# Nanobody substitutions against a bacterial GIY-YIG nuclease family protein

Target: MARAFYVYILASETRELYVGITNNLARRLVQHRDGTDPYRYVFRHATTRLVHVETAGEARDAIQREKQLKGWTRRRKLALIEETNPAWDDLTVAWRIL

Starting nanobody, numbered sequentially along the chain: QVQLQESGGGLVQAGGSLTLSCAVSGLVSRLALVGWFRQAPGKEREFVAAINWIVGYTYYTDSVKGRFTISRDNAKNTVFLQMNSLKPEDTAVYYCAASLRYGGDGYTSPSYYDYWGQGTQVTVSS

Co-folded model of the target and the binder:
């Protein structure tokens, strides 16, 4: 896959959620953790655990999916996470992304 | 919503090599794991190998480490199992399997996987 785009969800310990998009998942996760994230929401709410990831081959598909997820209710986002990551593992650790 | 189709099985002599393919289609954007299980006659289906669909990390059962390699062709949504130094005890029906779940340690259990192929026979003669 020459280009990969990621739509992802971060969670705090109290399961506050942040939906993001990137073409470099490892770099973006470092930015979220170091407080250098241009989106200060993650820093203020400690939403640093990666709990869900989706891939797309095209930027427009990833952008459309990000918009869709951001428009979902909290309950609907939680259902998606529970379907794919019922243990609520931090995927950065489990998959050694960092 | 995910379809899997195995190919590449056959008869091979002990010490030989064989490559299995699994074509993955459907809702591939949400996949977490794709892997291989095998089932010999009279035995339970056992884990062989898996690849993390997102980041490419690989997992192997101990008996195949160093002999089998799992890989992915990102352009074609195809997973391969390269089997080298084959032994008669590798004889089995090999199944491709896929899961939307990540997290936990259950990836060696068949119940962790929601989608399955039809299987391809691998026979290793002595």
């Amino acid at each position: 896959m020459a280009r990969a785009f990621y739509v992802y969800i971060l969670a705090s310990e109290t399961r506050e959620l942040y939906v993001g998009i990137t073409n470099n998942l490892a770099r973006r996760l470092v930015q979220h953790r170091d407080g250098t994230d241009p989106y200060r929401y993650v820093f203020r709410h400690a939403t640093t655990r990666l709990v869900h990831v989706e891939t797309a081959g095209e930027a427009r598909d990833a952008i459309q999916r990000e918009k869709q997820l951001k428009g979902w209710t909290r309950r609907r986002k939680l259902a998606l996470i529970e379907e794919t990551n019922p243990a609520w593992d931090d995927l950065t650790v489990a998959w050694r992304i960092l | 919503q995910v379809q899997l189709q195995e190919s590449g099985g056959g008869l091979v002599q002990a010490g030989g090599s064989l490559t299995l393919s699994c074509a993955v289609s459907g809702l591939v954007s949400r996949l977490a794991l794709v892997g291989w299980f095998r089932q010999a006659p009279g035995k339970e289906r056992e884990f062989v190998a898996a690849i993390n669909w997102i980041v490419g990390y690989t997992y192997y059962t101990d008996s195949v480490k160093g002999r089998f390699t799992i890989s992915r062709d990102n352009a074609k949504n195809t997973v391969f199992l390269q089997m080298n130094s084959l032994k008669p005890e590798d004889t089995a029906v090999y199944y491709c399997a896929a899961s939307l779940r990540y997290g936990g340690d259950g990836y060696t259990s068949p119940s962790y996987y929601d989608y399955w192929g039809q299987g391809t026979q691998v026979t290793v003669s002595s």

All structures and binding effects here come from computation, not measurement.

## Arg30 to Gln and Leu100 to Gln

Together, these substitutions appear to impair predicted binding relative to the starting design, our first reference. In the reference, CDR1 residue Arg30 lies against target Glu54 and forms a salt bridge with target Glu83, though it also sits near the like-charged target Arg65. Leu100, in CDR3, grazes target Glu83 and Thr84. The variant has no reliable modelled pose, so its contacts cannot explain the loss, and it is dropped.

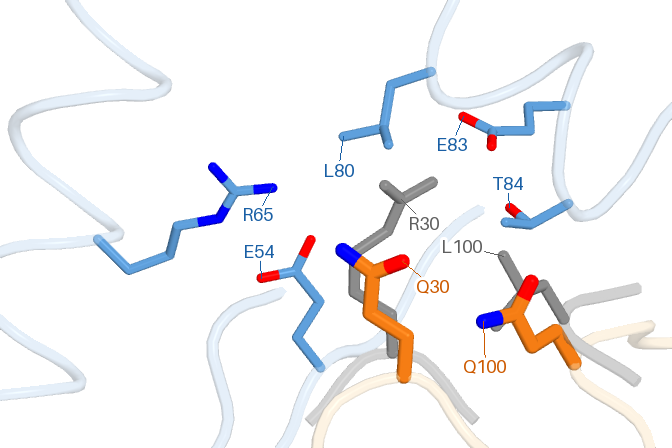
Arg30 to Gln and Leu100 to Gln near target Glu54, Arg65, Glu83 and Thr84, with old side chains gray, new ones orange and target residues blue. The close-ups each come from a single predicted structure, whose polar contacts are dashed; only those that persist from model to model count as bonds in the text.

## Tyr57 to Ser

This variant is predicted to bind about as well as the reference. The CDR2 tyrosine only brushes target Arg96, and serine only brushes target Trp95. The ring seems to contribute little in this setting, and the reference stands.

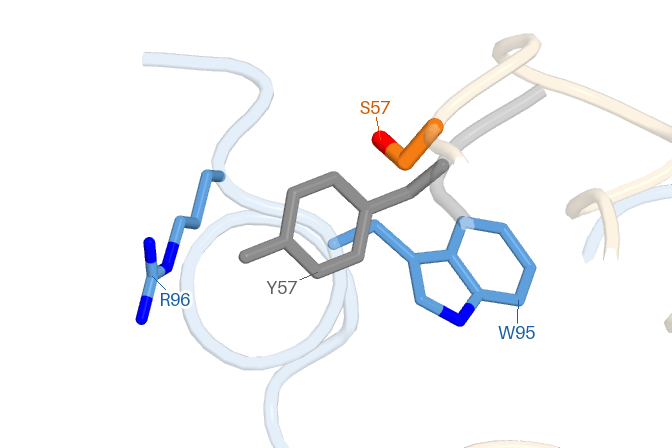
Tyr57 to Ser beside target Trp95 and Arg96.

## Ser29 to Leu and Gly104 to Ser

This pair leaves predicted binding much as it is. In CDR1, position 29 trades a backbone hydrogen bond with target Thr55 for packing against target Ala56. In CDR3, position 104 loses its backbone hydrogen bond to target Asp89, while binder Tyr57 gains a bond to the backbone of target Arg96. Gains and losses may cancel, and neither substitution is kept.

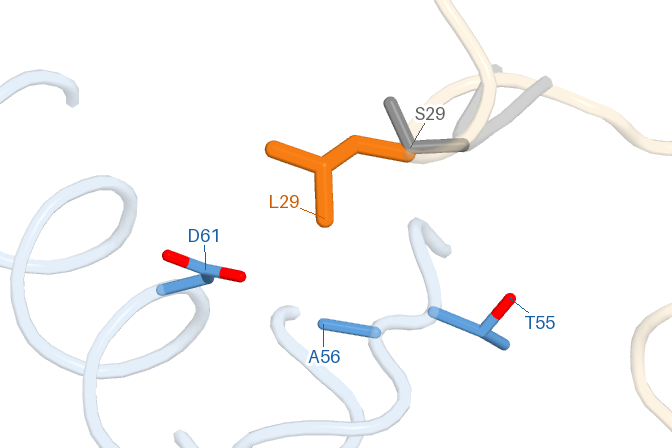
Ser29 to Leu near target Thr55, Ala56 and Asp61.

## Ile54 to Val and Tyr102 to Lys

The computed effect of these substitutions is favorable, and the variant becomes the reference. In CDR2, valine keeps all of isoleucine's partners: target Tyr6, Val53, Thr55 and Trp95.

In CDR3, lysine retains tyrosine's hydrogen bonds to the backbone of target Val53 and Thr84, and its packing on Thr84, Leu91 and Trp95. It gives up target His52 but reaches target Asn85, and its backbone now bonds to Trp95. Binder Arg101 loses its packing on Thr84. Lysine's flexible hydrocarbon stem may suit this partly nonpolar site, although the comparison cannot apportion credit between the substitutions.

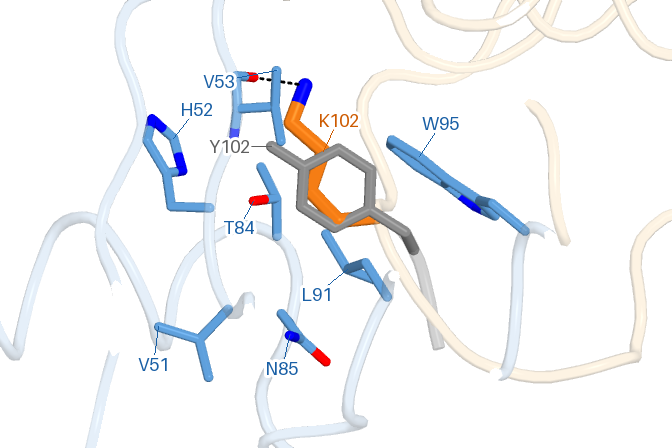
Tyr102 to Lys among target His52, Val53, Thr84, Asn85, Leu91 and Trp95.

## Val55 to Lys

This substitution appears to impair predicted binding severely and is discarded. Val55, in CDR2, rests against target Trp95 and Ile97. No dependable pose emerges for the variant, but a long, charged side chain is plausibly a poor match for this hydrophobic patch.

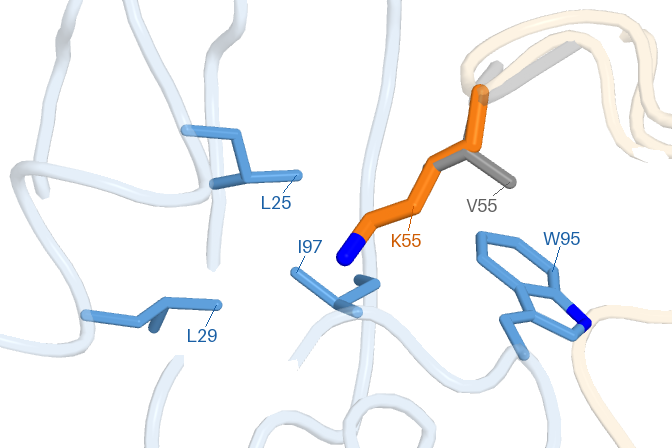
Val55 to Lys, overlaid on the earlier design's pose, near target Trp95 and Ile97.

## Asn52 to Thr

The computed verdict on this variant is strongly detrimental, so asparagine stays. This CDR2 residue lies against target Trp95, and with threonine the complex cannot be modelled with confidence. Threonine branches next to the backbone and lacks the amide, either of which might disturb the local fit.

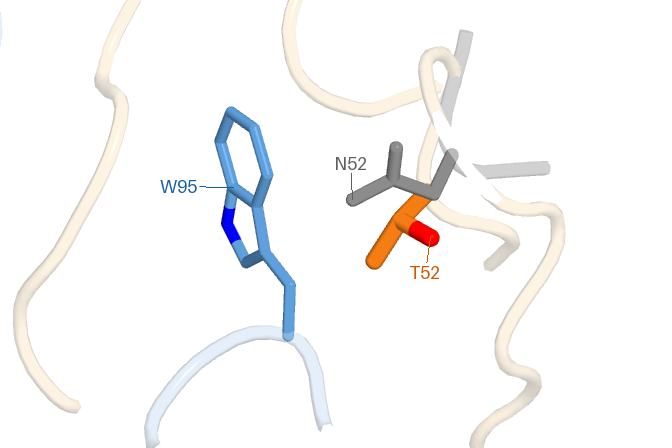
Asn52 to Thr beside target Trp95.

## Arg30 to Leu

Leucine here strengthens predicted binding and enters the reference. It keeps the packing on target Glu54 while removing both the salt bridge to target Glu83 and the positive charge near target Arg65. Binder Lys102 also loses its bond to the backbone of target Val53. Nonpolar packing without repulsion may be worth more than an exposed salt bridge. The earlier glutamine also removed the charge, but it was polar and came with a second substitution.

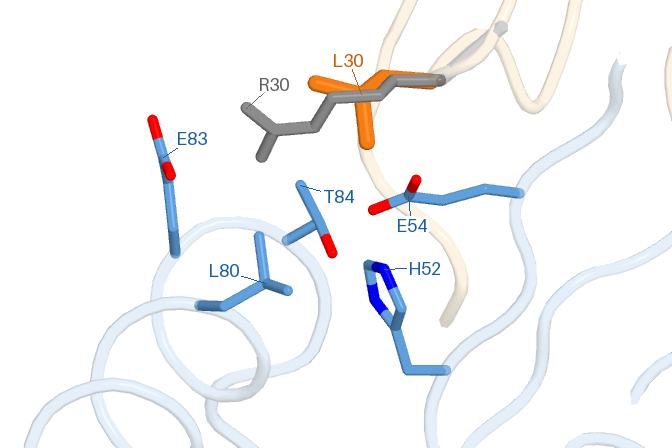
Arg30 to Leu near target His52, Glu54, Leu80 and Glu83.

## Lys102 to Gln

The predicted effect on binding is neutral, and lysine is retained. Glutamine preserves the backbone hydrogen bonds to target Thr84 and Trp95 and the packing on Thr84, Leu91 and Trp95. It exchanges target Asn85 for His52 and bonds to the backbone of target Val53, while binder framework residue Asn74 meets target Met1. A positive charge therefore seems unnecessary at position 102.

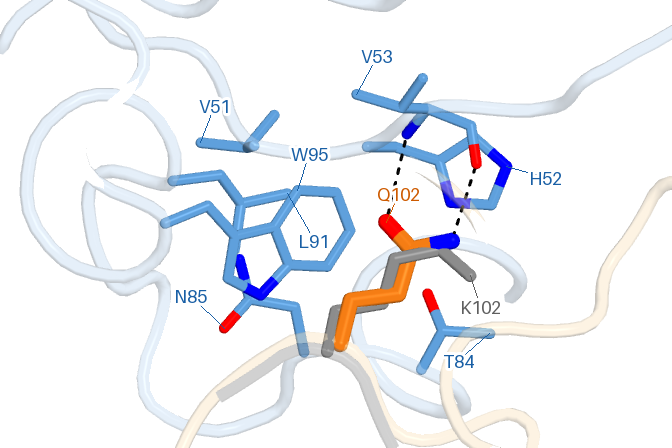
Lys102 to Gln among target His52, Val53, Thr84, Asn85, Leu91 and Trp95.

## Ala32 to Met and Asn52 to Met

These substitutions appear to impair predicted binding greatly, and neither is kept. Ala32 in CDR1 and Asn52 in CDR2 both touch target Trp95. Two longer side chains may crowd that ring, but the variant yields no trustworthy pose in which to check.

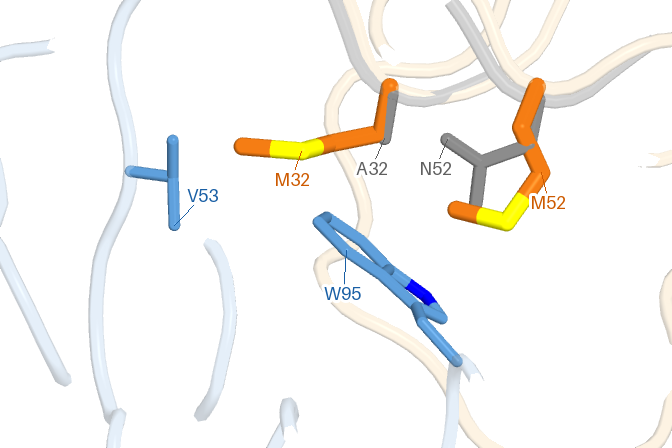
Asn52 to Met and Ala32 to Met, overlaid on the earlier design's pose, near target Val53 and Trp95.

## Lys102 to Tyr

Restoring the original residue is predicted to be detrimental, so lysine remains. Tyrosine keeps the backbone bond to target Thr84 and contact with target Leu91 and Trp95, but loses the backbone bond to Trp95 and the packing on Thr84 and Asn85. Since lysine and glutamine both make that Trp95 bond, a slender, flexible side chain may let the loop settle better than a ring does.

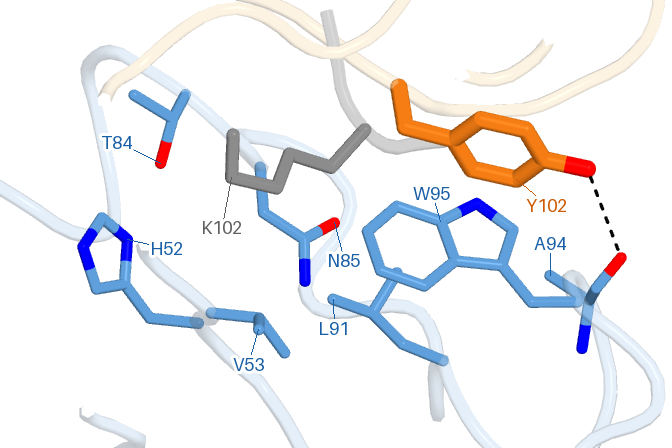
Lys102 to Tyr near target Thr84, Asn85, Leu91 and Trp95.

## Asn52 to Val and Leu100 to His

This pair weakens predicted binding and is set aside. Valine still meets target Trp95, and histidine, like leucine, hardly reaches target Thr84. Binder Tyr57 loses a bond that it makes in the reference to the backbone of target Arg96. This may reflect a shift in CDR2, but neither substitution can be singled out.

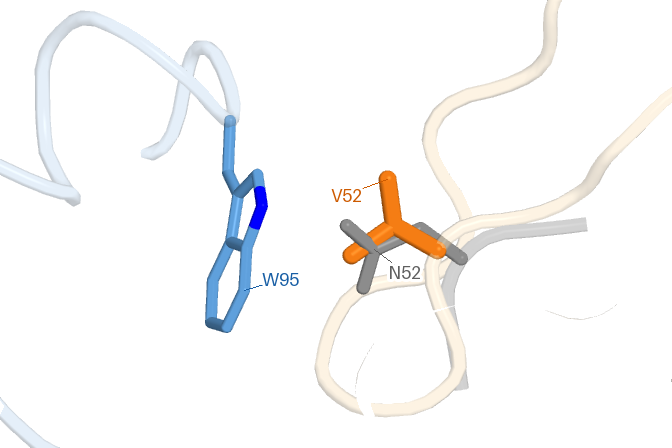
Asn52 to Val beside target Trp95.

## Val54 to Gly

The computed effect is strongly unfavorable, and valine stays. Glycine forfeits the packing on target Tyr6, Val53, Thr55 and Trp95, offering a backbone hydrogen bond to Tyr6 instead. Binder Lys102 regains its bond to target Val53, while binder Tyr57 loses its bond to target Arg96. The likely cost is an unfilled hydrophobic site, perhaps compounded by a floppier loop.

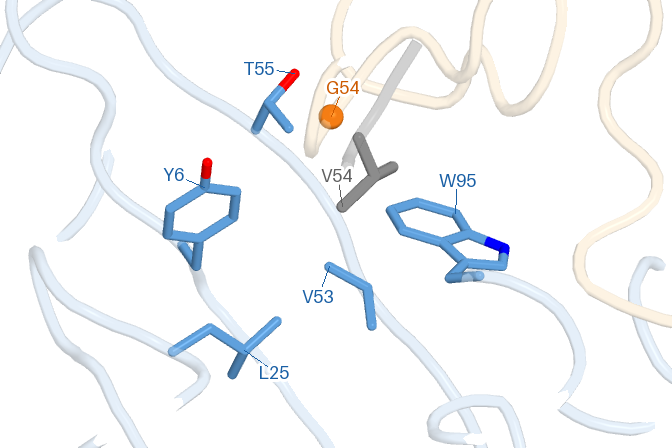
Val54 to Gly among target Tyr6, Val53, Thr55 and Trp95.

## Tyr57 to Asn and Gly104 to Pro

These substitutions appear to improve predicted binding, and both enter the reference. Tyr57, which by now lies against target Trp95 and Arg96 and bonds to the Arg96 backbone, gives way to an asparagine bonded to the Trp95 backbone. Proline replaces glycine's backbone bond to target Asp89 with packing on Asp89 and Ala94, and may also stiffen CDR3. Either change could account for the gain.

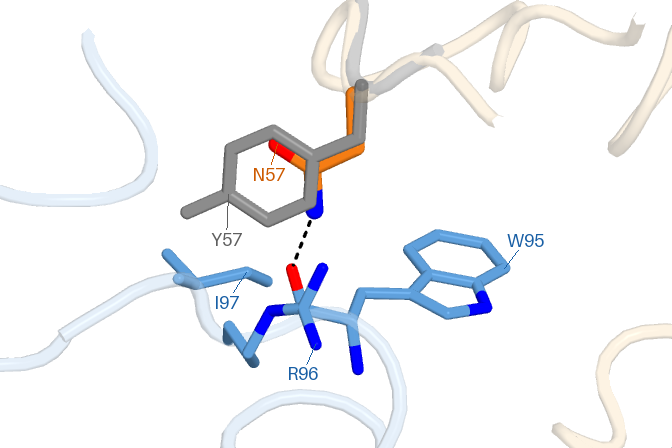
Tyr57 to Asn near target Trp95, Arg96 and Ile97.

## Leu31 to Ile

The computed verdict on this variant is inconsequential, and leucine is kept. Neither side chain at this CDR1 position touches the target consistently. Binder Pro104 loses its packing on target Asp89, apparently at little cost.

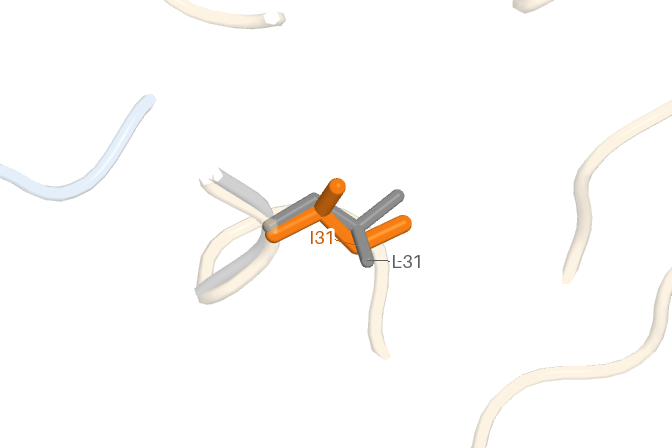
Leu31 to Ile, with no target residue close enough to be drawn.

## Trp53 to Phe and Val55 to Phe

This CDR2 pair weakens predicted binding and is not adopted. Position 53 skims target Thr55 with either ring. Phe55 adds target Leu50 and Leu91 to valine's partners, binder Leu33 and Tyr59 reach target Trp95, and binder Lys102 bonds to target Val53. However, binder Ala32 and Asn52 lose Trp95, and binder Val54 loses Thr55. The new contacts seem to displace a better arrangement.

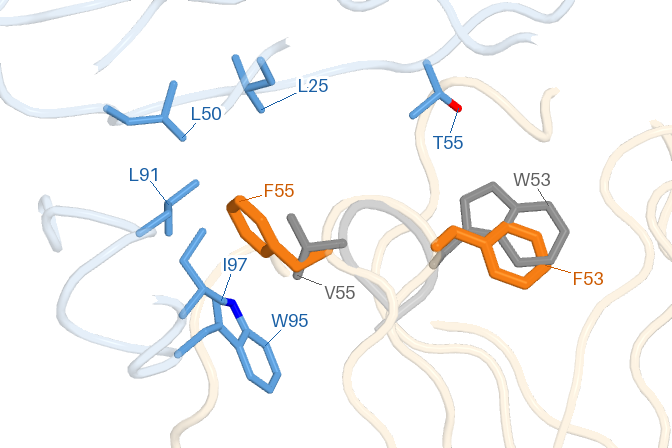
Val55 to Phe and Trp53 to Phe near target Leu50, Thr55, Leu91, Trp95 and Ile97.

## Leu100 to Trp and Gly103 to Val

The predicted effect of this CDR3 pair is detrimental, and the reference stands. Both sites go from glancing contact to packing, Trp100 on target Glu83 and Thr84, and Val103 on target Asp89. Binder Lys102 also bonds to target Val53. Yet binder Pro104 leaves target Asp89 and Ala94, binder Ala32 leaves target Trp95, and binder Asp105 approaches the like-charged Asp89. The added bulk probably repositions the loop.

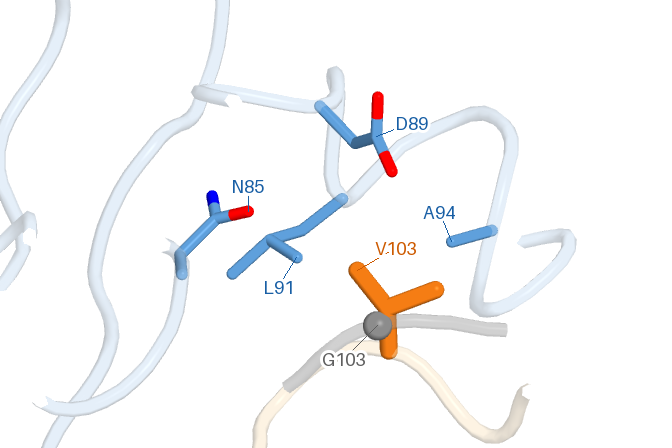
Gly103 to Val near target Asn85, Asp89, Leu91 and Ala94.

## Asn52 to Ile

This substitution appears to impair predicted binding sharply and is rejected. Isoleucine still touches target Trp95, but binder Ala32 no longer does. Every replacement of Asn52, alone or paired, fares worse, suggesting that its shape or amide matters in a way these contacts do not fully explain.

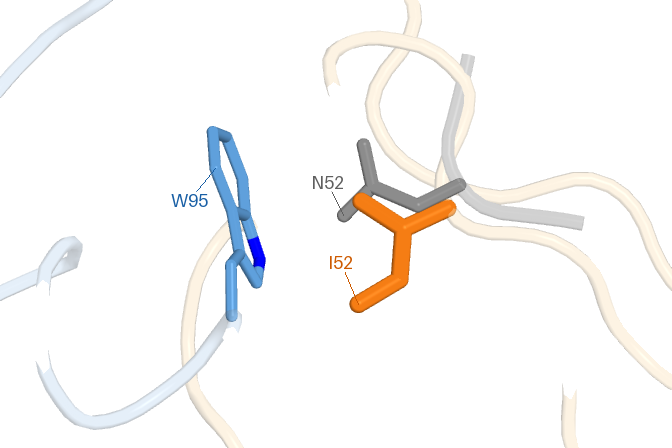
Asn52 to Ile beside target Trp95.

## The resulting design

The best design carries Arg30 to Leu, Ile54 to Val, Tyr57 to Asn, Tyr102 to Lys and Gly104 to Pro. It is predicted to bind far better than the starting nanobody, with moderate confidence in the modelled interface.

Final sequence: QVQLQESGGGLVQAGGSLTLSCAVSGLVSLLALVGWFRQAPGKEREFVAAINWVVGNTYYTDSVKGRFTISRDNAKNTVFLQMNSLKPEDTAVYYCAASLRKGPDGYTSPSYYDYWGQGTQVTVSS

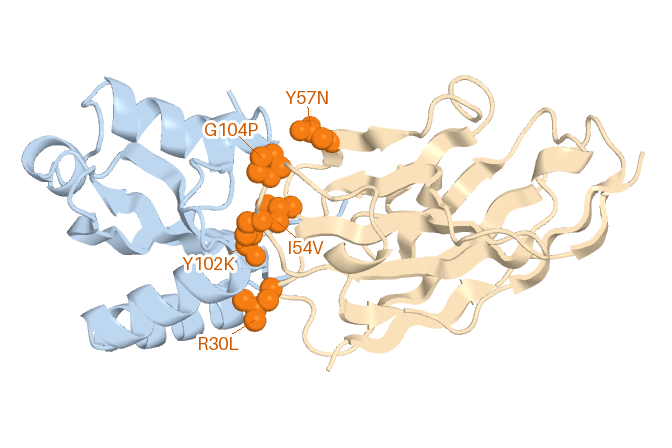
The whole final complex, with the target pale blue, the binder pale orange and side chains that differ from the start as orange spheres.

## What the predictions favor

The interface centers on target Trp95, which meets all three binder loops. Around it, the predictions favor Ala32 and Asn52 left intact, compact hydrophobic residues at binder positions 54 and 55, and a flexible, polar-tipped lysine or glutamine at 102, whose backbone bonds to target Thr84 and Trp95.

Further out, they favor leucine at binder position 30 against target Glu54 and, as a pair, Asn57 and Pro104, which engage the target's Trp95 backbone, Asp89 and Ala94.

They disfavor glycine at binder position 54, lysine at 55, tyrosine at 102 and all tested replacements of Asn52. Bulkier pairs that add contacts while disrupting the packing around target Trp95 are also best avoided.